Mutating an antibody Fv against a SirA-like protein

The target, a SirA-like protein from Bacillales: MSIKKQDQVLVSGSLDVRGESCPYPELYTLDAIKQLESGQILEVIADCPQSFINVPESAEKHGHKVLNTVKNGSTSYFYIQVK

The starting antibody Fv: VH: EVQLVESGGGLVQPGGSLRLSCAASGFSFMLYYMNWVRQAPGKGLEWVGEIQYEPRGYTTHYAESVKGRFTISRDDSKNSLYLQMNSLKTEDTAVYYCARTFGGRVRNSLPNDKFDPWGQGTTVTVSS VL: DIVMTQTPLSLSVTPGQPASISCKSSQSLVDSYGYTYLNWVLQKPGQSPQRLIYEVSNRASGVPDRFSGSGSGTDFTLKISRVEAEDVGVYYCMQTLSHLTFGQGTKLEIK

Modelled complex:
């Protein structure tokens, strides 16, 4: 899953938090980033509506780079490079 | 790095009590369910019980073999998990491990080999 | 409770030969998003358990590609294409869909 990508983004890991209420997608994203190394790319998959804004904002607030954000229906895909 | 460190094991007589601790670091402890797993000498891994996180009311579940005798608690401010064992029996003799799990639907495929670590465990011996 | 059943419970393998371990669950391990909560854990002699395979077929970091997992629903398989001396230990399948339960374990030995 993590190395084969539909958006042609090569990811180091993937976090699927669909079904989780806000703010937990944001909190789990920061937790997953804590467990990764600088330069690694995390895919985050969420379907809580506020996550479309909150996940990338929180990642950037903590100094990480949001490489891409894709929305497909109610599901959002975020690609975050760990600082 | 993610670490789980078990402590508090020892030798105790049948009918006695013992309290185990698990210290967690390197992850957001409050976001996880926590579990106790044990392994009797020469035997396989056996789930003992779980405690869920604050959004689920810290609900606990236990294997039938320990229900009514063991109590799981946690302190999120100290990143700590506890197992209170009462009315101990010789069949409770085992190495005890703590383990984290996600509640609900959170799924990880992270490359870090420390994603779901196991500690060294703490040994409980119940013997006359 | 979800019951996990492993076969065989013991394997004795000549180095370089393949090995295969079956794991069956008493109910489907797939959630509504298509995730399968099946993992494999290896306990080497004198050590704590360590993660080997997660979500059916993904190798944990540092696990050689001679290890592969497959299966779906209730039937899962761990294969080692060529067994090496370092592979000795007890292999457990483990599910995390409902609590955390384990198969009985499969002890792998070298002939």
């Amino acid at each position: 899953m993590s190395i084969k990508k539909q958006d042609q983004v090569l990811v180091s890991g993937s976090l699927d938090v669909r079904g989780e209420s806000c703010p937990y997608p944001e909190l789990y994203t920061l937790d997953a980033i804590k467990q990764l190394e600088s330069g690694q790319i995390l895919e985050v998959i969420a379907d809580c509506p506020q996550s479309f804004i909150n996940v990338p904002e929180s990642a950037e607030k903590h100094g990480h780079k949001v490489l891409n954000t894709v929305k497909n229906g109610s599901t959002s895909y975020f690609y975050i490079q760990v600082k | 790095e993610v670490q789980l460190v078990e402590s508090g094991g020892g030798l105790v007589q049948p009918g006695g009590s013992l309290r185990l601790s698990c210290a967690a670091s390197g992850f957001s402890f409050m976001l996880y369910y926590m579990n106790w797993v044990r392994q009797a000498p020469g035997k396989g891994l056996e789930w003992v019980g779980e405690i869920q996180y604050e959004p689920r009311g810290y609900t606990t579940h236990y294997a039938e073999s320990v229900k009514g005798r063991f109590t799981i608690s946690r302190d999120d401010s100290k990143n700590s998990l506890y197992l209170q064992m009462n009315s101990l029996k010789t069949e409770d003799t085992a190495v005890y491990y703590c383990a984290r799990t996600f509640g609900g639907r959170v799924r990880n495929s992270l490359p870090n080999d420390k994603f779901d670590p196991w500690g060294q465990g703490t040994t409980v011996t119940v013997s006359s | 409770d979800i019951v996990m059943t492993q076969t065989p419970l013991s394997l004795s393998v000549t180095p370089g030969q393949p090995a295969s371990i079956s794991c069956k669950s008493s109910q489907s391990l797939v959630d509504s998003y298509g995730y399968t909560y099946l993992n494999w854990v290896l306990q080497k002699p004198g050590q704590s358990p360590q993660r080997l395979i997660y979500e059916v077929s993904n190798r944990a970091s540092g696990v050689p590609d001679r290890f592969s997992g497959s299966g779906s629903g209730t039937d899962f398989t761990l294969k080692i294409s060529r067994v090496e001396a370092e592979d000795v230990g007890v292999y457990y399948c483990m599910q995390t869909l409902s609590h955390l339960t384990f198969g009985q374990g499969t002890k792998l030995e070298i002939k």

The site spanned a helical face from Tyr24 to Gln35, a strand from Gly13 to Asp16, and the adjoining loop carrying Arg18 and Glu20. Antibody residues are marked HC (heavy chain) or LC (light chain) and numbered sequentially along each chain; unmarked residues belong to the target. All structures and binding outcomes here were computed predictions, and none was measured experimentally.

The first design, HC Y32D, was computed to be strongly unfavorable relative to the start. In CDR-H1, HC Tyr32 had rested against Asp31 and hydrogen-bonded to both Asp31 and Gln35. Aspartate made no lasting contact, probably being too short and repelled by Asp31. HC Val2 and HC Arg100 also lost their hold on Gln35.

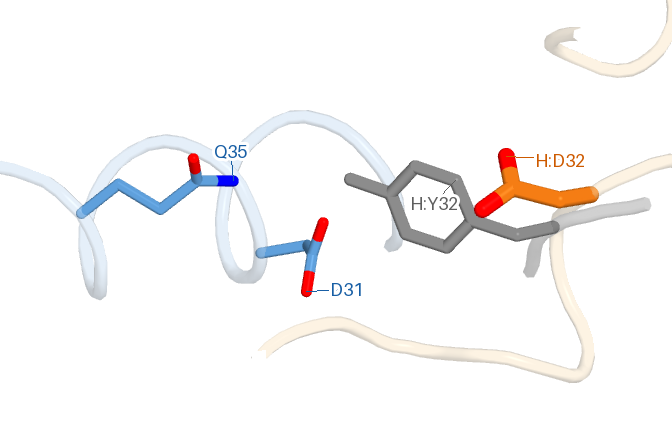
HC Y32D beside Asp31 and Gln35, with the old side chain in gray, the new in orange and target residues in blue. Here and below, any dashes link polar atoms that lie close in one sampled model; the text counts only contacts that most of the models share.

HC L31K + G103L was predicted to destabilize the complex severely. HC Leu31 had nestled among Tyr24, Leu27, Tyr28 and Asp31, while HC Gly103 in CDR-H3 only grazed Glu20. The mutant could not be placed reliably on the target. A charge in a largely hydrophobic patch or crowding of the loop could have been responsible.

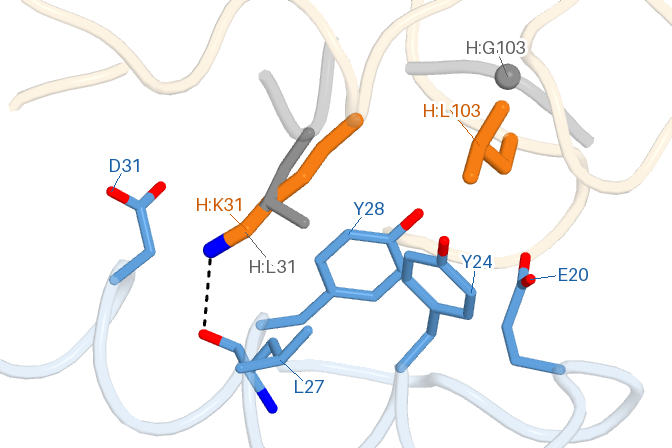
HC L31K + G103L with Glu20, Tyr24, Leu27, Tyr28 and Asp31.

HC S109R, in CDR-H3, was favored by the calculation and became the running best. Arginine kept the backbone pairing with Ser14 and traded serine's additional hydrogen bond for packing against that residue. Nearby, the HC Gly104 backbone gained a bond to Tyr28, and HC Val106 shifted from Glu20 to Leu15. The longer side chain may have seated the loop better along the strand.

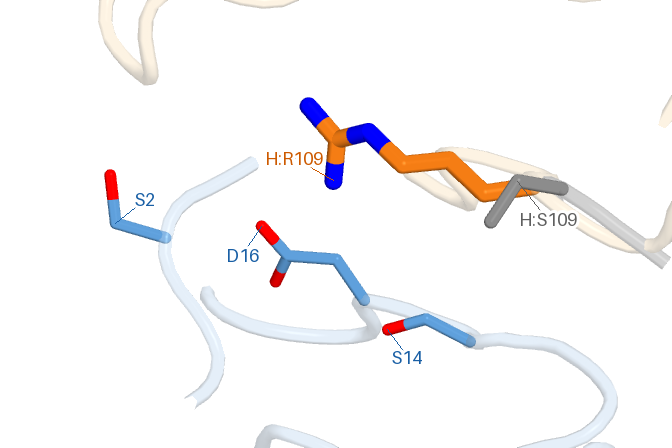
HC S109R with Ser2, Ser14 and Asp16.

HC F27N + R100S was expected to hurt binding greatly. HC Phe27 in CDR-H1 had only brushed the helix, as did its replacement, but HC Arg100 in CDR-H3 had made a hydrogen bond to Gln35 that serine lacked. Neighboring contacts with Asp31, Lys34 and Gln35 also disappeared, despite gains in CDR-H2. Either mutation might have loosened the loops facing the helix.

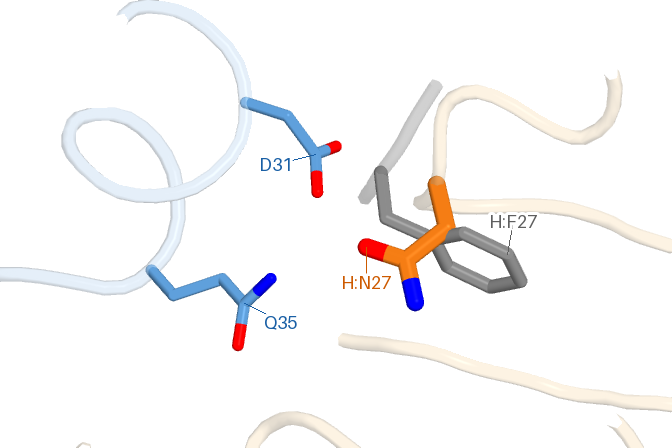
HC F27N with Asp31 and Gln35.

The calculation disfavored HC R105S. This CDR-H3 arginine had bonded to Glu20 through its backbone, whereas serine merely skimmed the stretch from Asp16 to Glu20. Because the lost bond involved the main chain, a shift in loop position was a plausible cause.

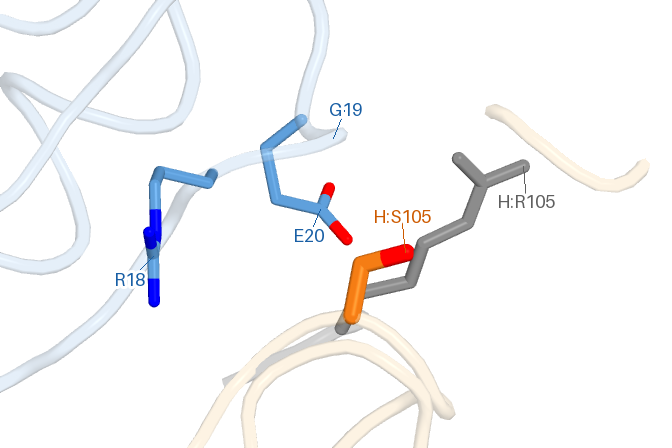
HC R105S with Arg18, Gly19 and Glu20.

HC R109L was computed to be unfavorable. Leucine preserved the backbone pairing with Ser14 but no longer lay against that residue. This polar strand edge seemed to suit a long, flexible side chain better than a branched hydrophobic one.

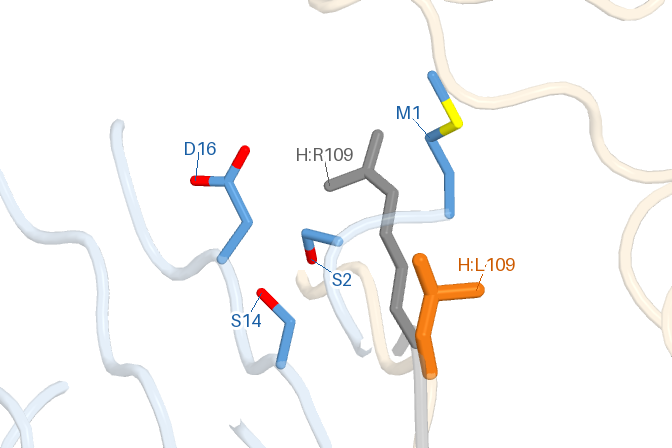
HC R109L with Met1, Ser2, Ser14 and Asp16.

For HC Y32W + L110W, the prediction was a strongly destabilized complex. HC Trp32 kept a hydrogen bond to Asp31 but lost tyrosine's packing there and its bond to Gln35. In CDR-H3, HC Trp110 reached beyond leucine's contact with Gly13 to residues including Leu15, Ala32, Leu36 and Leu42, while other contacts from that loop to Ser14, Leu15 and Tyr28 vanished. The added bulk at either position may have disturbed the surrounding fit.

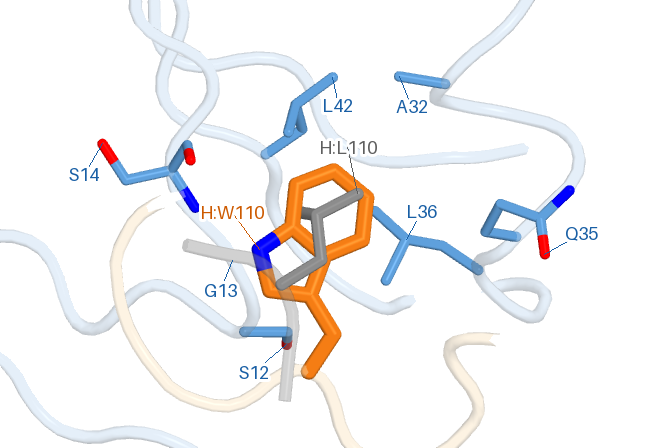
HC L110W with Ser12, Gly13, Ser14, Ala32, Gln35, Leu36 and Leu42.

HC S28F + R105S was expected to help, and both mutations joined the running best. In CDR-H1, HC Phe28 gave up serine's hydrogen bond to Lys34 and lay across Leu30, Asp31 and Lys34, retaining the backbone bond to Asp31. HC Ser105 this time kept the backbone bond to Glu20 and pressed against it. Since HC R105S alone had been disfavored, the gain probably came from the ring covering nonpolar parts of the helix, though the two mutations may have cooperated.

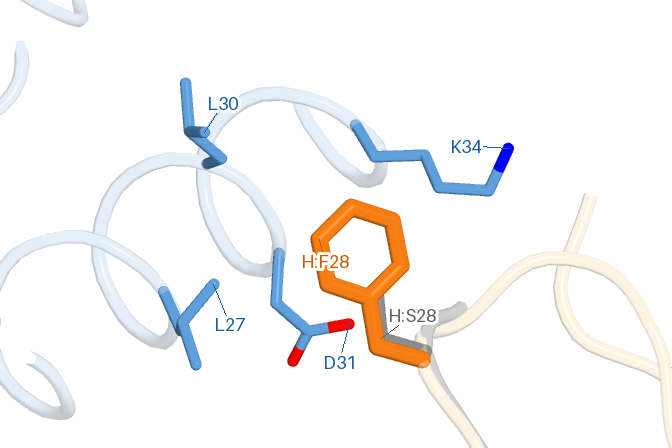
HC S28F with Leu27, Leu30, Asp31 and Lys34.

HC Y32N was heavily disfavored by the calculation. Asparagine lost tyrosine's contacts with Asp31 and Gln35, and HC Val2 and HC Arg100 again let go of Gln35. A neutral residue thus behaved much like aspartate, suggesting that the missing reach and ring mattered even without charge repulsion.

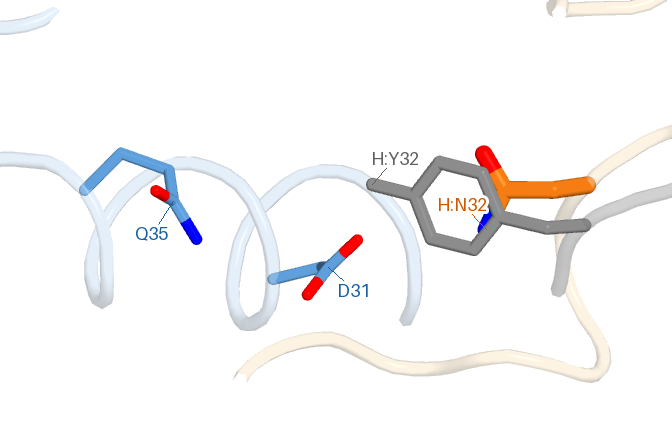
HC Y32N with Asp31 and Gln35.

HC Y53R, in CDR-H2, was predicted to stabilize the complex and was carried forward. Tyrosine had made only glancing contact with Glu20 and Tyr28. Arginine formed a salt bridge with the former and a hydrogen bond with the latter, its positive tip apparently well matched to an acid beside a hydroxyl group. HC Ser105 now bonded to Glu20 through its side chain instead of its backbone.

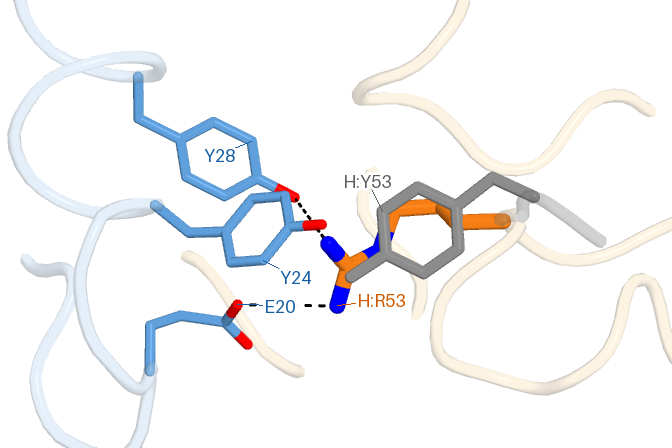
HC Y53R with Glu20, Tyr24 and Tyr28.

HC S105R + N108F, both in CDR-H3, was computed to be unfavorable. Restoring arginine removed serine's hydrogen bond to Glu20. HC Phe108 settled against Leu15, Ala32 and Gln35, whereas asparagine had hardly engaged the target, but HC Arg107 lost its salt bridge and packing with Asp16. The new hydrophobic contacts apparently did not repay the polar losses.

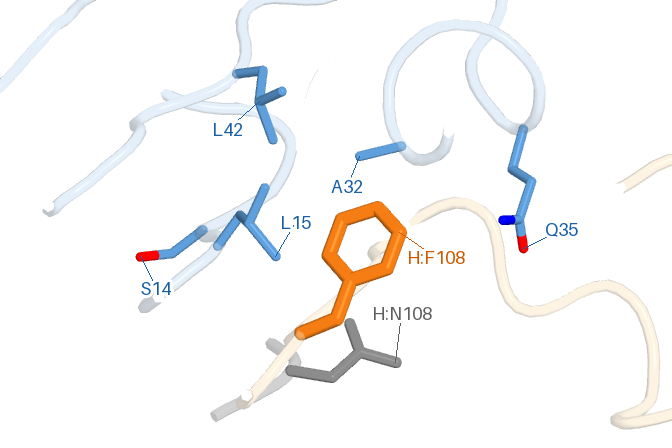
HC N108F with Ser14, Leu15, Ala32, Gln35 and Leu42.

LC Y33N, in CDR-L1, was expected to hurt. The tyrosine had leaned on Arg18, which asparagine scarcely reached, and HC Arg107 lost a hydrogen bond to the Arg18 backbone. A broad ring probably offered the target's arginine a better resting surface than a small amide did.

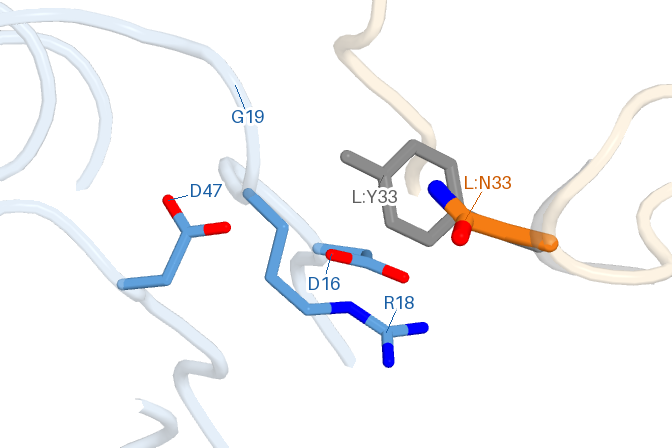
LC Y33N with Asp16, Arg18, Gly19 and Asp47.

The calculation strongly disfavored HC L31F + R107S. HC Leu31 had fitted against the helix, while HC Arg107 had held Asp16 through backbone pairing, packing and a salt bridge. No dependable model of the mutant complex emerged, so contacts could not show whether the larger ring, the missing charge or both were at fault.

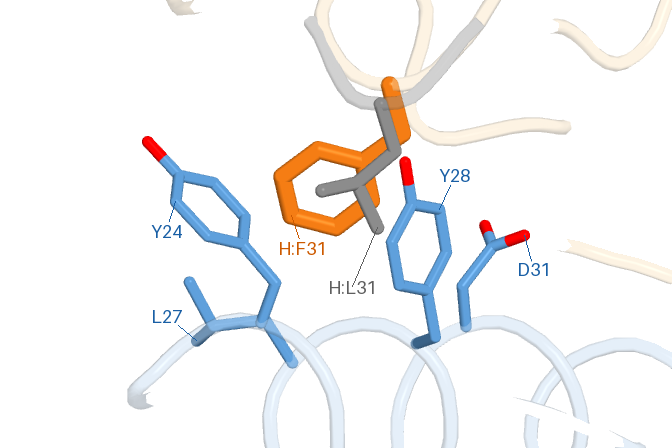
HC L31F with Tyr24, Leu27, Tyr28 and Asp31.

HC F28S + N108K was predicted to destabilize the complex greatly. HC Ser28 hydrogen-bonded to Asp31 and Lys34 but left Leu30 without the ring's cover. HC Lys108 reached Leu15 and bonded to Gln35, while HC Tyr32 lost its own bond to Gln35 and other CDR-H3 packing along the strand fell away. Both the loss of the ring and competition for Gln35 may have contributed.

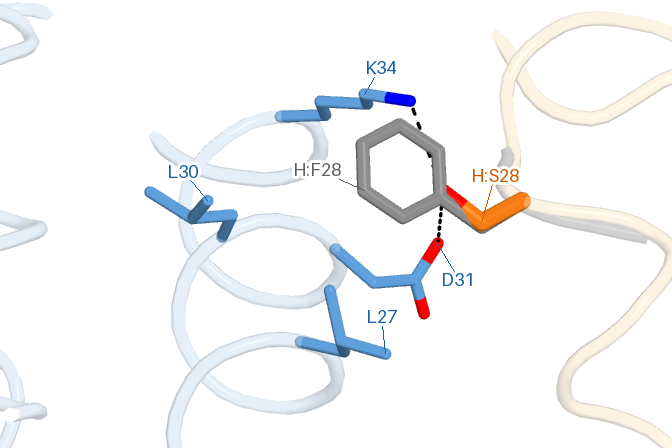
HC F28S with Leu27, Leu30, Asp31 and Lys34.

HC Y32K was computed to be unfavorable. Lysine made a salt bridge with Asp31 but gave up tyrosine's packing and its bond to Gln35. A complementary charge seemed only a partial substitute for a side chain that engaged both helix residues.

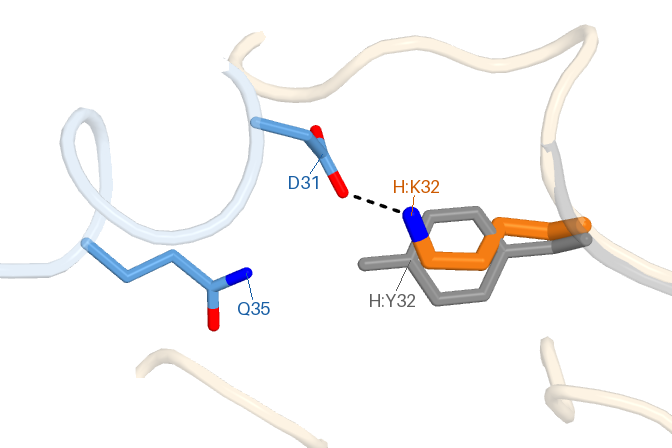
HC Y32K with Asp31 and Gln35.

HC F102N, in CDR-H3, was expected to hurt binding. Phenylalanine had rested against Tyr28, whereas asparagine made no persistent contact. HC Val106 and HC Arg109 also lost packing with Leu15 and Ser14, respectively, so the ring may have helped position the rest of the loop.

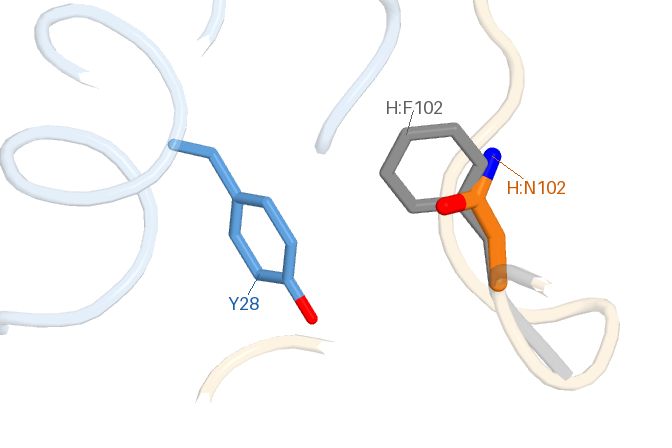
HC F102N with Tyr28.

The best design overall carried HC S28F + Y53R + R105S + S109R. It was computed to be far more favorable than the start, with a confidently modelled interface.

Its sequence: VH: EVQLVESGGGLVQPGGSLRLSCAASGFFFMLYYMNWVRQAPGKGLEWVGEIQREPRGYTTHYAESVKGRFTISRDDSKNSLYLQMNSLKTEDTAVYYCARTFGGSVRNRLPNDKFDPWGQGTTVTVSS VL: DIVMTQTPLSLSVTPGQPASISCKSSQSLVDSYGYTYLNWVLQKPGQSPQRLIYEVSNRASGVPDRFSGSGSGTDFTLKISRVEAEDVGVYYCMQTLSHLTFGQGTKLEIK

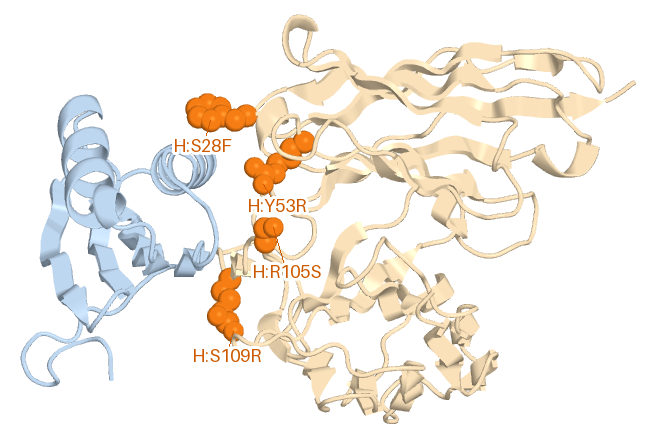
The final complex, with the target in pale blue, the antibody in pale orange and side chains that differ from the start as orange spheres.

On this target's helix, the predictions favored hydrophobic cover combined with well-placed hydrogen bonds: HC Phe28 over Leu30, HC Leu31 among Tyr24, Leu27 and Tyr28, HC Phe102 against Tyr28, and HC Arg100 bonded to Gln35. HC Tyr32, bridging Asp31 and Gln35, was preferred to every replacement tried. Along the strand and loop, they favored positive charges facing the acids, with HC Arg53 at Glu20 and HC Arg107 at Asp16, together with the long HC Arg109 along Ser14 and the aromatic LC Tyr33 against Arg18. HC Ser105 supplied a hydrogen bond to Glu20, but was favored only in combination.

The predictions argued against shrinking the contacting aromatics to small polar residues, and against the paired mutations that replaced HC Leu31 or HC Arg107. Designs with larger side chains at HC 108 or HC 110 were also disfavored, though each carried a second mutation. Extra contacts were not predicted to pay when existing bonds to Asp16 or Gln35 were lost along the way.